Q: The target is the polymerase nucleotidyl transferase domain-containing protein from Candidatus Bathyarchaeota archaeon.

Target sequence: MLRSDHRLGEGAAGEAWAEAVKAFLERLRERVHVESAVVHGSTSRGGGGYWSDVDLLVVSDDFTDIPLLERLRLLIELKTGKVEALGYTYEELKRMVEKGNPLALGALIDGLAVVESDRVKRLRMEAEKKYFRRGRAWFPRLPTI

Starting binder: MTDAEREIRLIIEMLRIIRRQEKKLKEEQTSGGWSEEVFDQMRKQFKKLREELKKYISKDEEAFFA

Backbone model:
Amino acid sequence: MLRSDHRLGEGAAGEAWAEAVKAFLERLRERVHVESAVVHGSTSRGGGGYWSDVDLLVVSDDFTDIPLLERLRLLIELKTGKVEALGYTYEELKRMVEKGNPLALGALIDGLAVVESDRVKRLRMEAEKKYFRRGRAWFPRLPTI
Amino acid sequence: MTDAEREIRLIIEMLRIIRRQEKKLKEEQTSGGWSEEVFDQMRKQFKKLREELKKYISKDEEAFFA
Repeated sequence: MLRSDHRLGEGAAGEAWAEAVKAFLERLRERVHVESAVVHGSTSRGGGGYWSDVDLLVVSDDFTDIPLLERLRLLIELKTGKVEALGYTYEELKRMVEKGNPLALGALIDGLAVVESDRVKRLRMEAEKKYFRRGRAWFPRLPTI
Repeated sequence: MTDAEREIRLIIEMLRIIRRQEKKLKEEQTSGGWSEEVFDQMRKQFKKLREELKKYISKDEEAFFA
């Protein structure tokens, strides 16, 4: 697995959302260092097989000290097609996983990583050990002894 | 387009994204869960952002540019 899962990359060639994500990230990299980027939430889109929105979670420590609204403003200014992005630092994402935050768990465990650093990959593996999904909800696993 | 009109359009798009996240959160909320406090925290955070943004536009502006 070089940079991305075969489910997203060139094996899925011709999908408009994959091209939009690539273009969005090219623009975003001019503004911030993209440590990780994860496509998520695709099963909740309206219209059945119709892909009307592409949820992207971006990890960058360049968001440090930037309020959430200012991050959202930046990401909207770079909007490409149906890509909708939210941005967090690594430490924010780590804390979200520790607290069982469903946005973080859904992105890391169910999402498709377009870009993934080693520490975000480890955080995903930790999240997979600590939580499981049942229906629409996330639950803690029992601690291993 | 004026700078003021561009700002209003940005705020409306930010509100749309926040409202969409709130809707997704409501649909994902657990029924008896471990994570109810986390859902409440996230919902309050999005609501706070939405209310802050609404200070910068009127209802008439939101309807006009929607």

A: Every structure and outcome here is a computed prediction, with nothing measured in a lab.

Q: Binder E13 lies against target I76 and forms a salt bridge with K79, while loop residue G33 has no stable contact. What is the predicted effect of E13D/G33Y on binding?

A: Essentially none. D13 loses the bridge and only grazes I76, and Y33 brushes target F139. The bridge may be dispensable, or new contacts elsewhere may compensate. Neither mutation is kept.

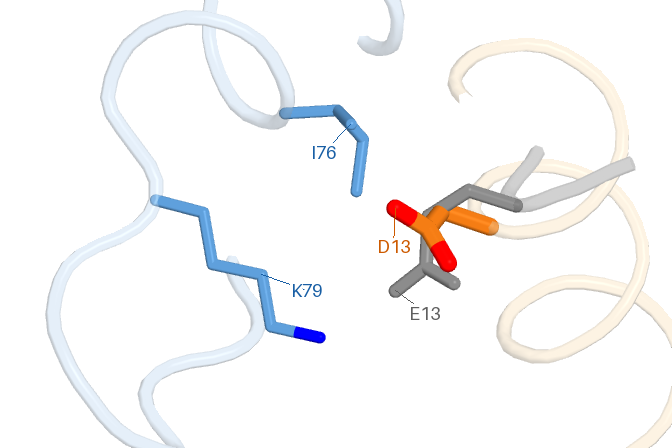
E13D beside target I76 and K79, with the old side chain gray, the new one orange and target residues blue. Only one of the repeated predictions is pictured each time, with dashes for its possible hydrogen bonds; the text counts only contacts that most of the models share.

Q: Binder L10 rests on target I76, and loop residue S35 skims G100 and W138. If the parent sequence acquires L10I/S35H, which way does predicted binding move?

A: Upward. I10 meets target R73, H35 lies against W138, and binder W34 gains a hydrogen bond to the W138 backbone. A better-seated loop may help, though either mutation could be responsible. Both carry forward.

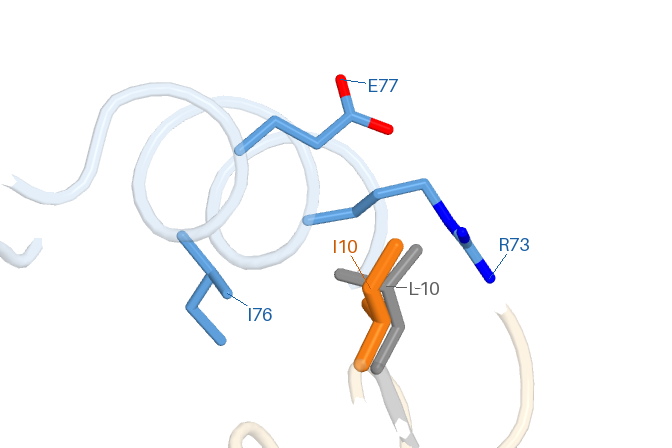
L10I with target R73, I76 and E77.

Q: Besides touching target I76 and K79, binder E13 sits near the like-charged E84. Does E13Q weaken predicted binding?

A: No, it is about the same. Q13 keeps the I76 contact, and losing both an attraction and a repulsion may even out. The parent sequence stays.

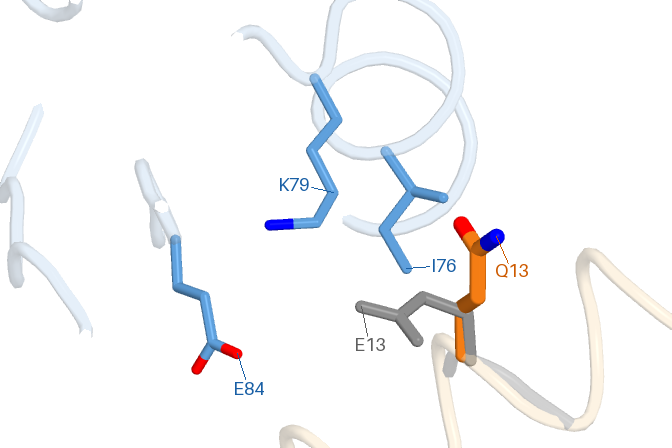
E13Q with target I76, K79 and E84.

Q: Binder L53, in the second helix, leans on target L69. What is the predicted consequence of L53V?

A: Reduced binding, so it is dropped. V53 still reaches L69, but a shorter, branched side chain probably fits less snugly and suits a helix less well.

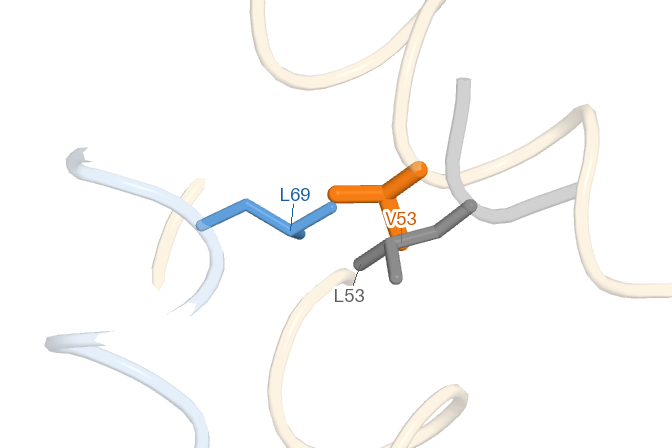
L53V beside target L69.

Q: Suppose that same leucine on target L69 changes through L53E. Where does predicted binding go?

A: Sharply downward, and it is discarded. No reliable bound arrangement emerges. A charge is probably costly on this greasy patch, and both substitutions suggest a preference for leucine's bulk and hydrophobicity.

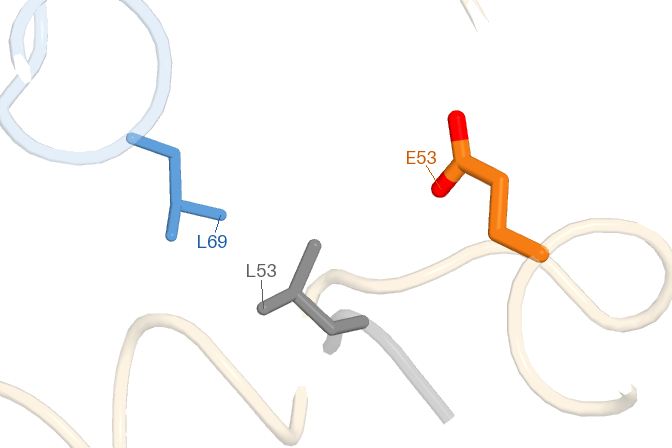
L53E, overlaid on the earlier design's pose, beside target L69.

Q: Binder E13 contacts target I76 and K79, and Q21, also in the first helix, rests on L86. Is E13M/Q21D predicted to bind more weakly?

A: Yes, far more weakly, with no dependable pose, so it is dropped. Position 13 has tolerated other changes, which casts suspicion on an aspartate beside hydrophobic L86, but neither mutation is tested alone.

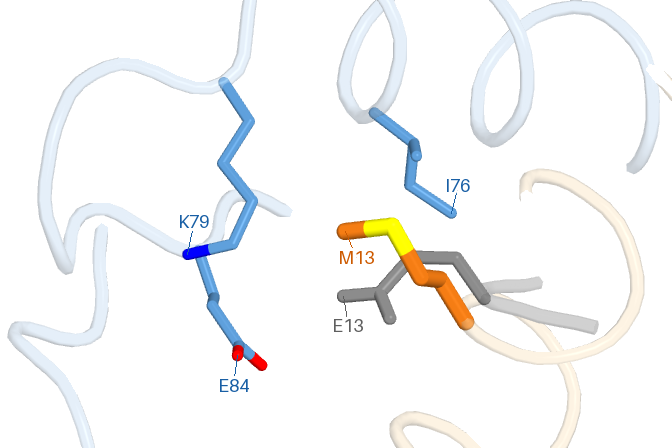
E13M with target I76, K79 and E84.

Q: In the binder's second helix, F39 touches target P102, M42 touches N101 and P102, and E52 touches L69. How is F39D/M42K/E52Q expected to affect binding?

A: It reduces it and is not kept. D39 still meets P102, but K42 only brushes target Y88, M96 and N101, and Q52 scarcely reaches L69. Charging two hydrophobic positions plausibly hurts, though the blame cannot be divided.

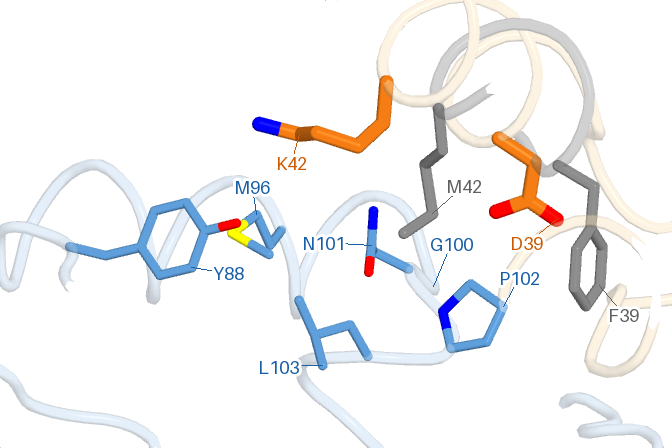
M42K and F39D with target Y88, M96, G100, N101, P102 and L103.

Q: Binder R20 forms salt bridges with target D53, D55 and E84, while E28 grazes R136. With R20Y/E28Q, which direction does predicted binding take?

A: Downward, so the parent sequence stands. Y20 lies against D55 and hydrogen-bonds to it, while Q28 makes only glancing contacts. A neutral ring probably cannot replace arginine in this acidic cluster, although E28Q may contribute.

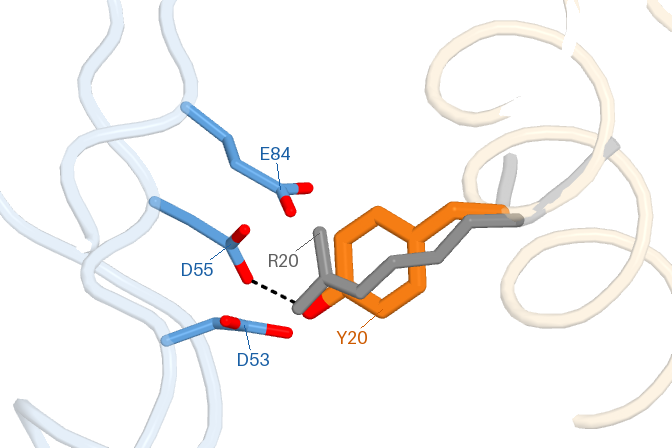
R20Y with target D53, D55 and E84.

Q: Binder V38, early in the second helix, sits against target N101. Does V38G make for a weaker binder in the prediction?

A: No, a stronger one, and it carries forward. G38 forms a backbone-to-backbone hydrogen bond with target K99. Binder E37 also settles against K99, and E28 against P102 and A137, although W34 loses its hydrogen bond. Removing the side chain seems to let the backbones approach.

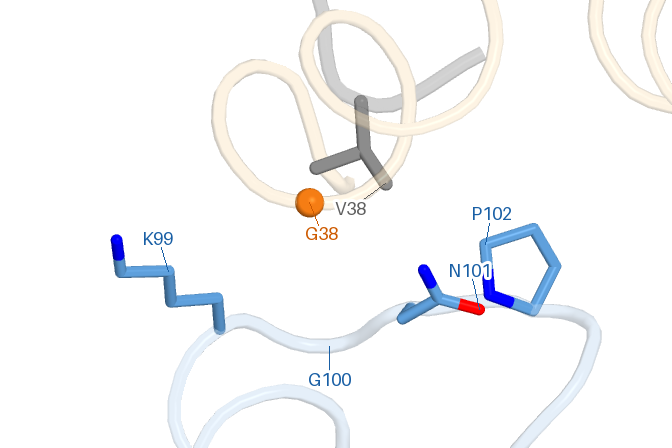
V38G with target K99, G100, N101 and P102.

Q: Binder M14 nestles among target L72, R73 and I76, and L49 covers L68 and L69. What outcome is predicted for M14I/L49R?

A: Greatly reduced binding, and the mutant is dropped. I14 keeps L72 and I76, but R49 ends up near the positive target R73. The binder shifts, pulling its I17 and I18 off L72. Repulsion and lost hydrophobic contact are likely causes, with each mutation's share unknown.

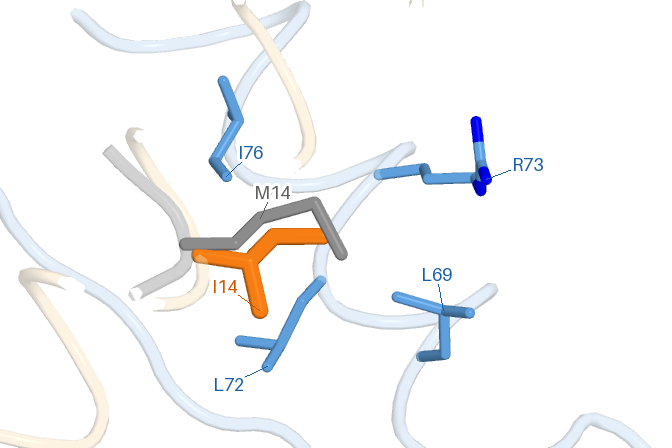
M14I with target L69, L72, R73 and I76.

Q: Binder I10 touches target R73, and I17 touches L72, I76 and E84. E28 meets P102 and A137 and hydrogen-bonds to the W138 backbone. Where would I10M/I17V/E28D move predicted binding?

A: Upward, and all three are kept. M10 spans target R73, I76 and E77, V17 retains the same partners, and D28 trades its contacts for a salt bridge with R136. Methionine's reach and the new charge pair could both help, but neither is isolated.

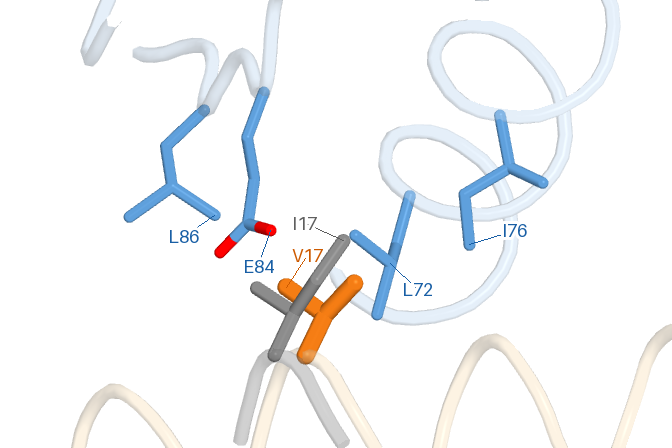
I17V with target L72, I76, E84 and L86.

Q: Binder R20 bridges target D53, D55 and E84, L25 skims P102, and F46 skims L86 and Y88. Does R20H/L25M/F46R weaken predicted binding?

A: Yes, so it is set aside. H20 offers only a hydrogen bond to D55, M25 rests on P102, R46 finds no lasting partner, and the binder shifts. As with tyrosine, the lost salt bridges at position 20 are a plausible but unproven cause.

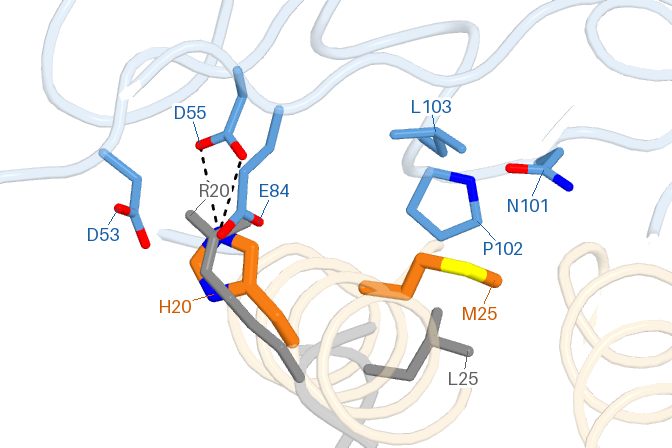
R20H and L25M with target D53, D55, E84, N101, P102 and L103.

Q: Binder G33 now lightly touches target A137 and F139. What is predicted for G33Y alone?

A: Essentially unaltered binding. The tyrosine finds no consistent partner on the target, so its bulk apparently adds nothing. Glycine stays.

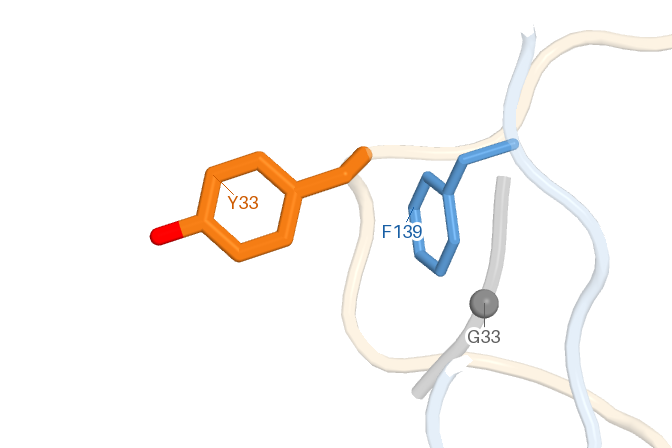
G33Y near target F139, with the old binder overlaid on the new pose.

Q: Binder E13 contacts target I76 and K79, S31 rests on R136, and G33 skims A137 and F139. Which way does E13D/S31E/G33Y send predicted binding?

A: Probably nowhere, and none is kept. D13 holds I76 without the K79 bridge, E31 touches R136 without forming a salt bridge, and Y33 stays unengaged. These positions appear tolerant.

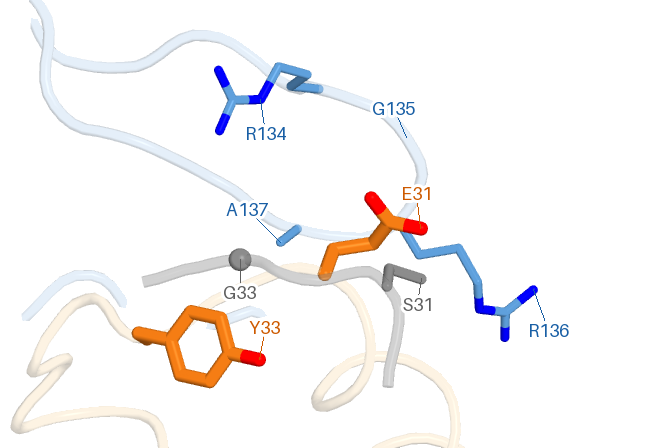
G33Y and S31E with target R134, G135, R136 and A137, the old binder overlaid on the new pose.

Q: Binder Q21 lies on target L86, L25 grazes P102, and Q45 lies on L68. Is Q21F/L25V/Q45M expected to be a weaker binder?

A: Yes, and it is dropped. F21 touches target D55 as well as L86, V25 loses contact, and M45 keeps L68. A bulky ring beside charged D55 may fit poorly, but the contacts do not single out a cause.

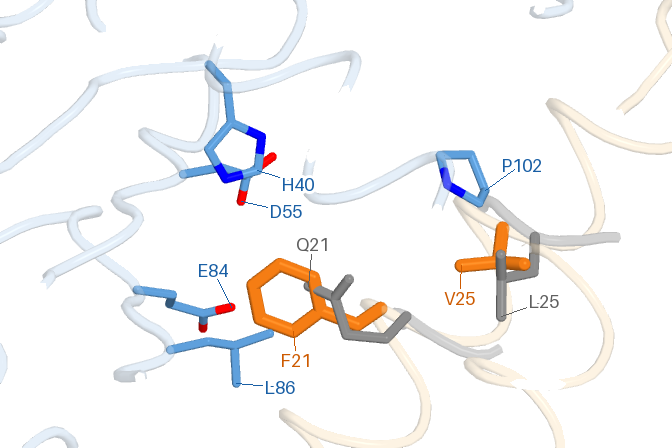
Q21F and L25V with target H40, D55, E84, L86 and P102.

Q: Binder Q41, in the second helix, just reaches target K99. What does the prediction say about Q41D?

A: Binding is about unchanged, so the parent sequence stays. D41 forms a salt bridge with K99, which may add little because binder E37 already engages that lysine.

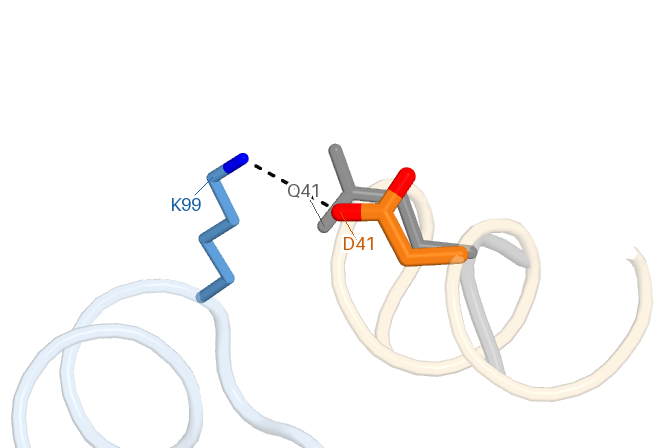
Q41D beside target K99.

Q: Which design comes out best overall?

A: The one carrying L10M/I17V/E28D/S35H/V38G, which is predicted to bind far better than the start, with a confidently modelled interface.

Final sequence: MTDAEREIRMIIEMLRVIRRQEKKLKEDQTSGGWHEEGFDQMRKQFKKLREELKKYISKDEEAFFA

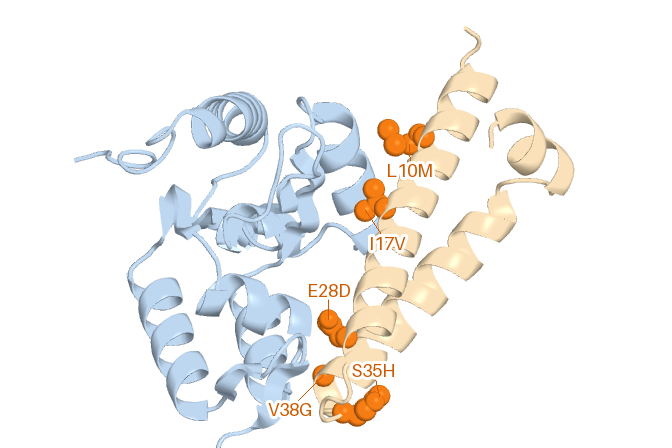
The whole final complex, with the target pale blue, the binder pale orange and side chains that differ from the start as orange spheres.

Q: What does this target want from a binder?

A: The predictions favor hydrophobic cover for target L68, L69, L72 and I76, supplied by binder M10, M14, V17, I18, L49 and L53, with leucine specifically preferred at 53. Binder F39 and M42 add nonpolar contact around target P102.

They also favor matched charges, with binder R20 and K24 facing the acidic patch around target D55, and binder E27 and D28 facing R136. Glycine at binder position 38 suits a close approach to the target's K99 backbone, and glutamine at 21 fares better than the mutants replacing it.

The changes to avoid are charges at the hydrophobic positions and loss of R20, though much of that evidence comes from combined mutations. Binder positions 13, 31, 33 and 41 look forgiving, and an extra salt bridge does not by itself guarantee better predicted binding.